The target is an ester cyclase from Oceanospirillaceae, possibly a single domain of the protein, and the binder is a nanobody, numbered sequentially along its chain. All structures and binding effects described here are computed, and none has been measured.

Target sequence: MTEDNKKLVEQFIYHAWGKGRYHLVRQMIARDFLYHACQSMATNGIDVLIDEIDTLRKALGDFDLVIEDILGEGDRVISVMTLCGTFNKSVFGISPNQKAIGITCAITWQLQRGRVRHMNVMIDMANIQRQLAAA

Starting design: QVQLQESGGGLVQAGGSLRLSCAASGNTFGLKIMGWYRQAPGKEREFVAAITDRGKKLYADSVKGRFTISRDNAKNTVYLQMNSLKPEDTAVYYCASKFGYYWGQGTQVTVSS

Here is the predicted structure of the unmutated complex.
């Protein structure tokens, strides 16, 4: 069950951020799915999550992702990933600089009956700011 | 603790080539993204190239077509092949992981005209 939950999260990450297969992402969520962006304290649904993912994927040219770690216990999973590419379009209120960037985020997940019920996304904004200052 | 050690720097004439190496040792957890930055005297450190553990490569526009990044995952080593070197490539070259979470000590590259 914990290993099934970790596999589900890995699949979700690759469909959502990796490939932009949003129709598959919509099939992986619970009826009462909620997404929290920890930085904004906002509570959002699947449409907002997909829009934010799509914006980010389009902002980074030669987009790729690396899953750094996935840990699980019961119905909870924590994942850390880095999204990378060339910073070509505005995202997070930051103007593009056409240089390489890596965006590291941690996500906490709650799974229910093989579906994603809750997500909380935390982005390492301090590291983004350091990269932009060095660019 | 991760340790990144660069080698292969030196003095070369314009138009020449050098190959830099960066060997990672110690706790290599999280070294899935490796790369190179450089810093010329009086300038800010700038991105040169990065490579993921799956072989996806990113380059600064200033080095595209002249520099090639590669890696040997078994040796935890990343390479930068620098061809058609120009005086403006003169800098200290730093190995970095995860876009600057870890840094090496740097190796000097000097390109004479």
């Amino acid at each position: 069950m914990t290993e099934d939950n970790k596999k589900l999260v890995e699949q979700f990450i690759y469909h959502a951020w990796g490939k932009g297969r949003y129709h598959l992402v919509r099939q992986m969520i619970a009826r009462d799915f909620l997404y929290h962006a920890c930085q904004s304290m906002a509570t959002n649904g699947i449409d907002v999550l997909i829009d934010e993912i799509d914006t980010l994927r389009k902002a980074l040219g030669d987009f790729d992702l690396v899953i750094e770690d996935i840990l699980g216990e019961g119905d909870r999973v924590i994942s850390v990933m880095t999204l990378c590419g060339t910073f070509n379009k505005s995202v997070f209120g930051i103007s593009p600089n056409q240089k390489a960037i890596g965006i590291t985020c941690a996500i906490t997940w709650q799974l229910q009956r093989g579906r994603v019920r809750h997500m909380n996304v935390m982005i390492d904004m301090a590291n983004i700011q350091r990269q932009l200052a060095a660019a | 603790q991760v340790q990144l050690q660069e080698s292969g720097g030196g003095l070369v004439q314009a138009g020449g080539s050098l190959r830099l190496s960066c060997a990672a040792s110690g706790n290599t957890f999280g070294l899935k993204i490796m790369g190179w930055y450089r810093q010329a005297p009086g300038k800010e450190r700038e991105f040169v190239a990065a490579i993921t553990d799956r072989g996806k490569k990113l380059y600064a526009d200033s080095v595209k077509g002249r520099f090639t990044i590669s890696r040997d995952n078994a040796k935890n080593t990343v390479y930068l092949q620098m061809n058609s070197l120009k005086p403006e490539d003169t800098a200290v070259y730093y190995c970095a992981s995860k876009f600057g979470y870890y840094w090496g000590q740097g190796t000097q590259v000097t390109v004479s005209s």

The nanobody lies across the target's strands. In CDR1, binder K32 and I33 rest on target V66, while F29 meets target D69. CDR2 runs beside target D62 to V66, and framework F47 covers target A100. In CDR3, binder K98 lies against target E68 and T104, F99 against C84, I101 and G102, and Y101 against D124 and N127. This is the first working design.

## Design 1: G30N and L58D

Together, G30N and L58D are predicted to diminish binding sharply. Binder G30 only grazes target E68, and L58 sits against target G85. The edited nanobody cannot be placed reliably, so its contacts are unknown. A new charge near acidic target D62 could be costly, as could losing a flexible glycine, but the effects cannot be separated.

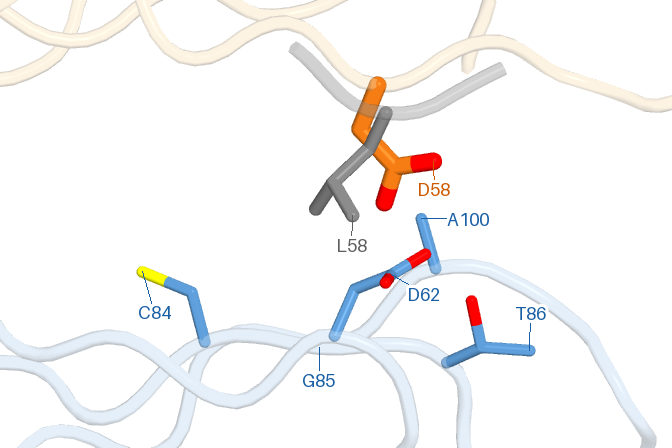
L58D, with the old side chain in gray, the new one in orange, and target D62, C84, G85, T86 and A100 in blue. In every panel, a dashed line is a polar contact in that particular model; some don't hold up in repeat predictions, and the text doesn't count them.

## Design 2: F99I

With F99I, the nanobody is predicted to bind more weakly. The original CDR3 ring lies over target C84, I101 and G102, and no dependable pose emerges without it. Isoleucine is also hydrophobic, which suggests that shape or reach matters here.

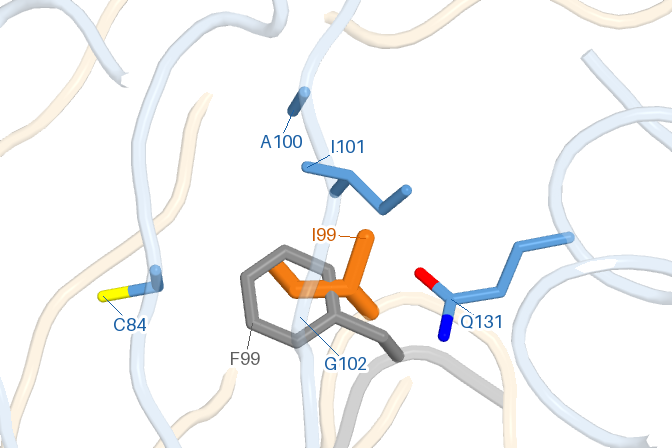
F99I beside target C84, I101 and G102.

## Design 3: I33N

I33N is expected to give a much weaker binder. Binder I33 nestles against target V66 and T82. The new arrangement is uncertain, but a polar amide is probably a poor cover for their nonpolar carbons.

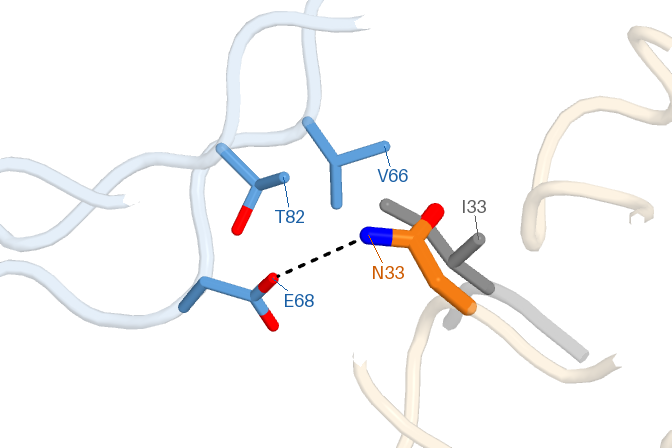
I33N near target V66, E68 and T82.

## Design 4: F99V

The F99V design ranks far worse and has no trustworthy placement. Valine is shorter than isoleucine and may leave still more of the surface around target C84 and G102 uncovered.

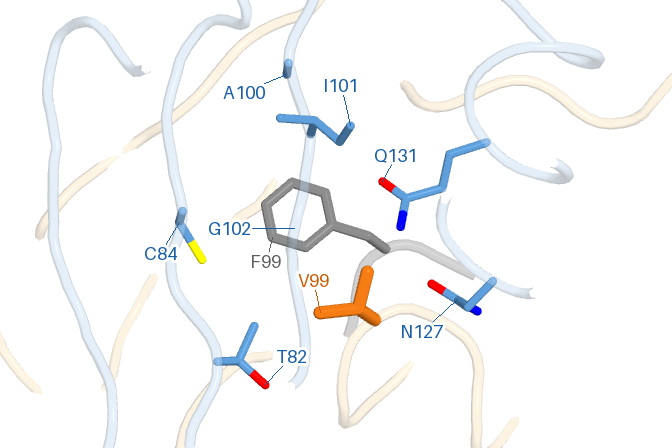
F99V with target T82, C84, I101 and G102.

## Design 5: T52H

T52H is predicted to impair binding. The small CDR2 threonine touches target V66. A histidine ring may crowd that spot, although the pose is too uncertain to show a clash.

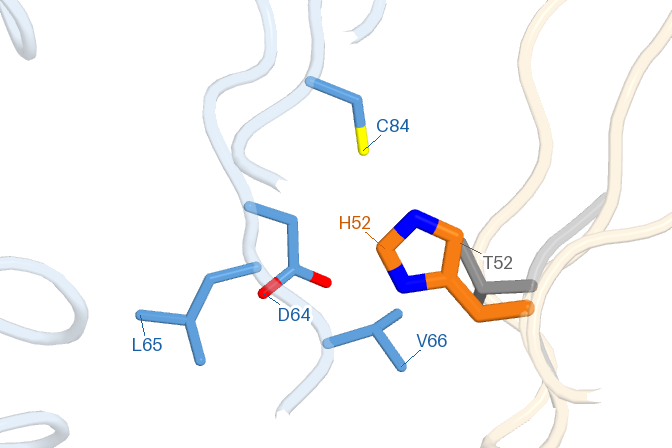
T52H next to target D64, L65, V66 and C84.

## Design 6: L58M

Predicted binding is essentially unchanged by L58M. Methionine touches target C84 where leucine touches G85, apparently an even trade between similar side chains. Binder K56 also gains a hydrogen bond to the backbone of target D62, and F99 reaches target Q131, without a net benefit. The edit is not kept.

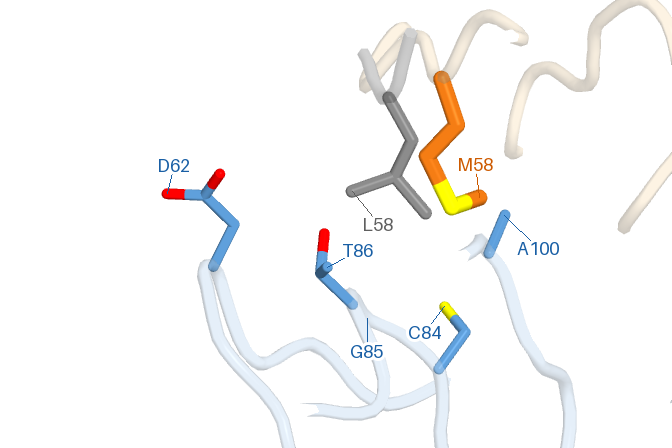
L58M among target D62, C84, G85 and A100.

## Design 7: K32N and Y101E

Combining K32N with Y101E is predicted to weaken binding greatly. Binder K32 leans on target V66 and hydrogen-bonds to the backbone of I67, while binder Y101 bonds to target D124 and rests against N127. Asparagine may be too short, and glutamate may be repelled by D124. With both changed and no reliable pose, neither can be singled out.

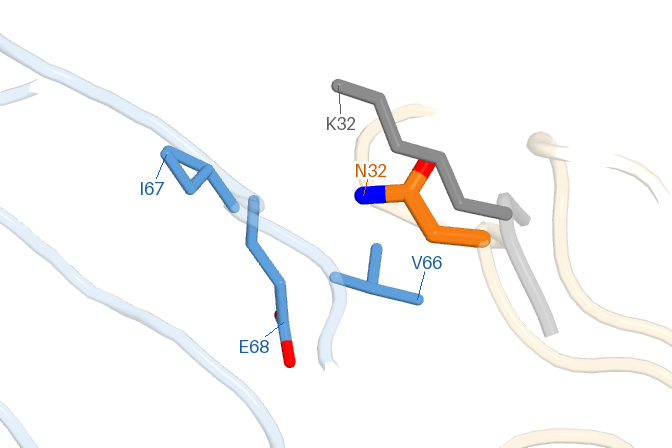
K32N alongside target V66, I67 and E68.

## Design 8: F29Y

The F29Y design ranks about level with the working design. The CDR1 ring stays against target D69 and now hydrogen-bonds to it, and binder L58 picks up target C84. The new bond may only replace one with water. Phenylalanine stays.

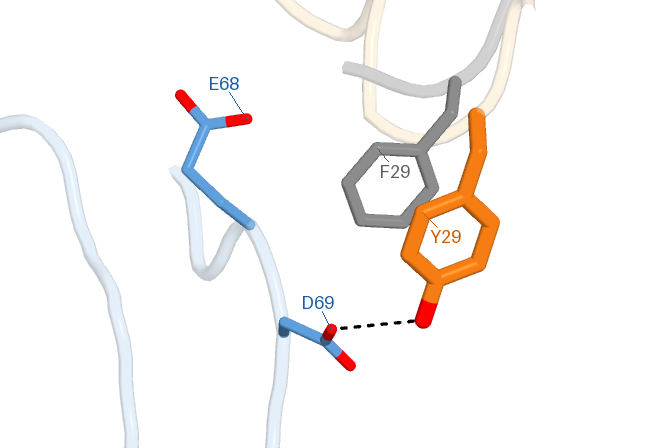
F29Y near target E68 and D69.

## Design 9: F29Y and F99L

F29Y paired with F99L is expected to make a weaker binder. Its pose is unresolved, leaving the contacts with target D69, C84, I101 and G102 in doubt. Since F29Y alone is neutral, F99L is the likelier cause, perhaps because leucine cannot reproduce a flat ring.

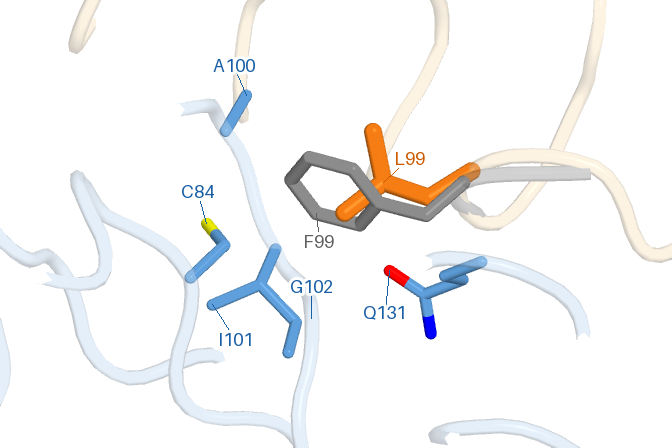
F99L facing target C84, I101 and G102.

## Design 10: F99Y

F99Y is predicted to impair binding severely, and no convincing pose is found. A ring alone is evidently not enough over target C84, I101 and G102. The added hydroxyl may lack room or become buried without a partner.

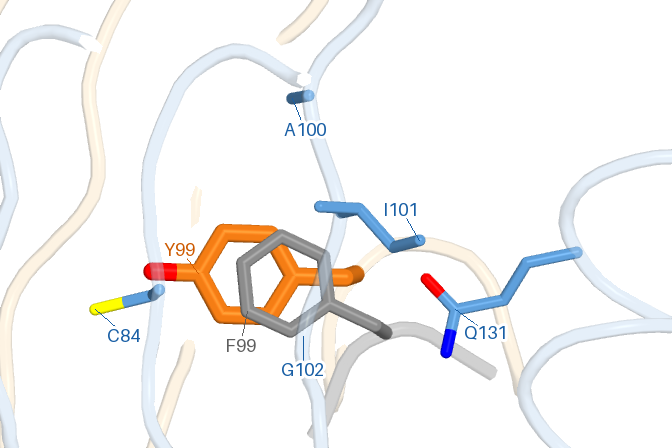
F99Y with target C84, I101, G102 and Q131.

## Design 11: K98S and F99Q

The design carrying K98S and F99Q ranks far worse. It replaces the lysine lying against target E68 and T104 along with the ring over C84, and its placement is uncertain. The earlier edits at binder position 99 make glutamine a suspect, but this pair does not reveal what serine does.

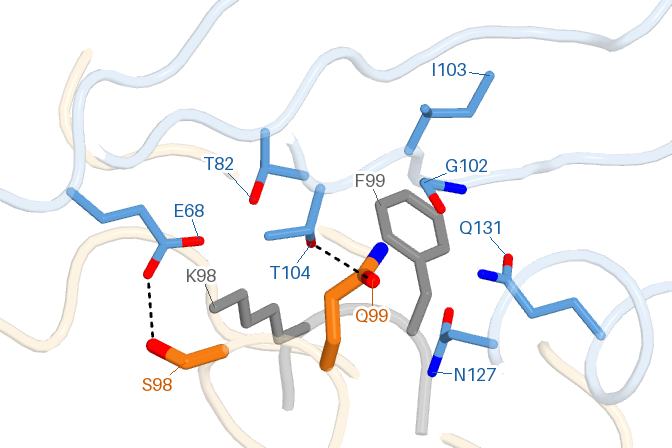
F99Q and K98S near target E68, T82, G102 and T104.

## Design 12: T52D

T52D is predicted to diminish binding. No reliable pose shows why, but aspartate would put a charge beside target V66 and acidic D64. Like histidine, it lacks the methyl group that may suit threonine to this spot.

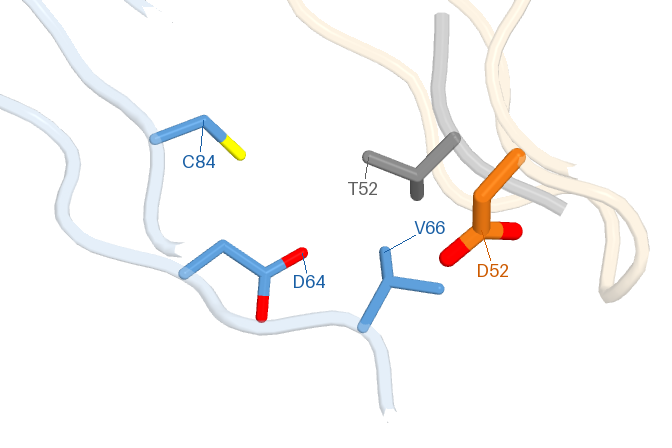
T52D beside target D64, V66 and C84.

## Design 13: R54N

With R54N, the nanobody is predicted to bind more tightly. In CDR2, arginine's salt bridge with target D64 becomes a hydrogen bond, and the bond to the backbone of L65 survives. Binder F99 also reaches target Q131. Asparagine may serve the same partners while giving up less flexibility. This becomes the working design.

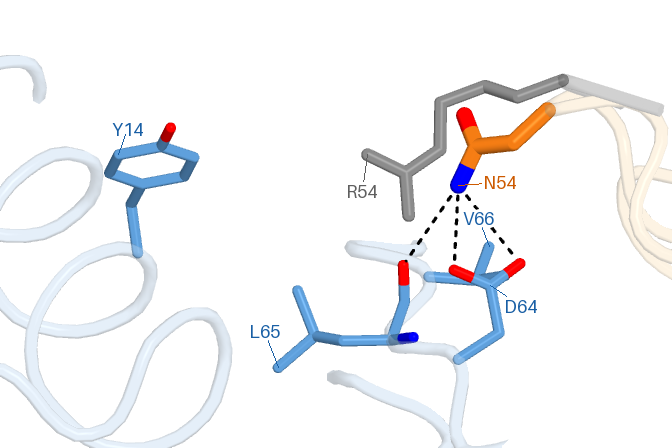
R54N with target D64, L65 and V66.

## Design 14: L58Y

Adding L58Y is predicted to boost binding. In the working design, leucine touches target C84 and G85. Tyrosine keeps both, extends to D62 and A100, and hydrogen-bonds to the D62 backbone. A broad ring with a polar tip seems to use this surface more fully than leucine or methionine.

Elsewhere, binder I33 reaches target C84, framework Y37 meets target A134, and framework F47 bonds to A134 backbone to backbone. L58Y is carried forward with R54N.

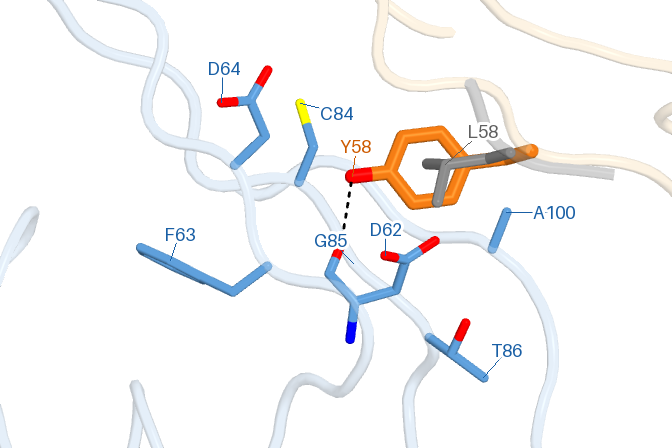
L58Y among target D62, C84, G85 and A100.

## Design 15: K56S and K98S

K56S and K98S together are expected to give a stronger binder. Binder K56 lies along target D62 and D64, with a salt bridge to D62, whereas S56 sits against D64 and hydrogen-bonds to it. Binder S98 bonds to target E68 and gives up lysine's contact with T104. Meanwhile, binder F29 shifts from target D69 to E68 and V80.

Short hydroxyl side chains may let the nanobody settle closer, though the gain belongs to the pair. The result also points to F99Q as the likely problem in design 11. Both serines join the working design.

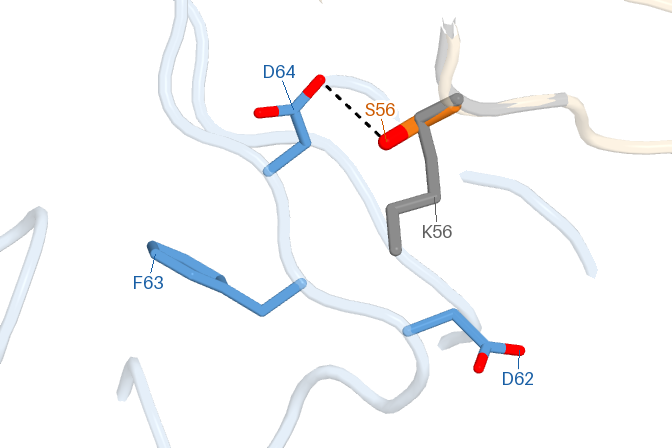
K56S next to target D62, F63 and D64.

## Design 16: Y101E

Y101E, made on this working design, is predicted to impair binding. The CDR3 tyrosine rests on target T104 and N127 and bonds to D124, while glutamate holds no lasting contact. Binder S98 also loses its bond to target E68, and F29 regains target D69. Loss of the ring and repulsion from D124 are plausible causes, so tyrosine stays.

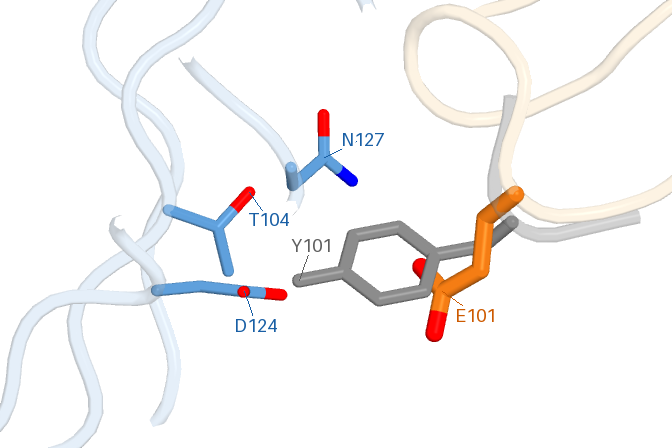
Y101E near target T104, D124 and N127.

## What the target wants

The best overall is design 15, which carries R54N, K56S, L58Y and K98S. It ranks far better than the starting design, and its interface is predicted with confidence.

Final design: QVQLQESGGGLVQAGGSLRLSCAASGNTFGLKIMGWYRQAPGKEREFVAAITDNGSKYYADSVKGRFTISRDNAKNTVYLQMNSLKPEDTAVYYCASSFGYYWGQGTQVTVSS

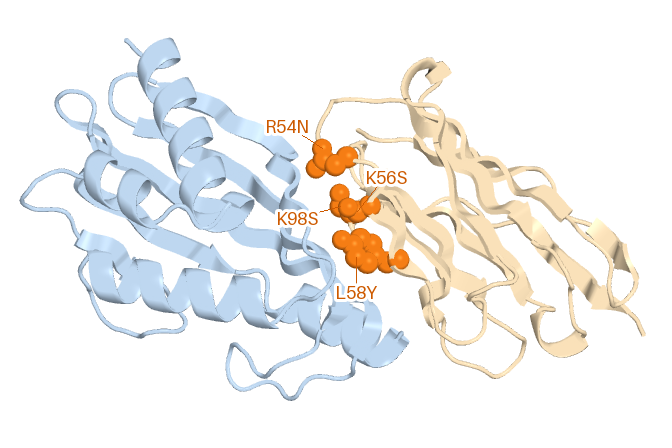
The whole final complex, with the target in pale blue, the binder in pale orange and the side chains changed from the start as orange spheres.

The predictions favor a close-fitting nonpolar center, with binder I33 over target V66, T82 and C84, and F99 over C84, I101 and G102. Every replacement tried at these positions ranks worse, even tyrosine for F99. Binder position 52 does best as threonine, which in the final model touches target V66 and bonds to D64.

Around this center, the predictions favor neutral hydrogen-bond donors facing the target's acids: binder N54 and S56 at target D64, and S98 at target E68, with the serines supported only as a pair. Tyrosines suit binder position 58, reaching the target D62 backbone, and position 101, reaching target D124. Binder position 29 accepts phenylalanine or tyrosine in the starting background, and K32 is prudent to keep, though it is never changed alone.

The predictions argue against polar groups in the center, a bulky ring at binder position 52, and acidic side chains near target D64 or D124. They also suggest that an acidic target residue need not be met with a positive charge, since a short, well-placed neutral partner can do better.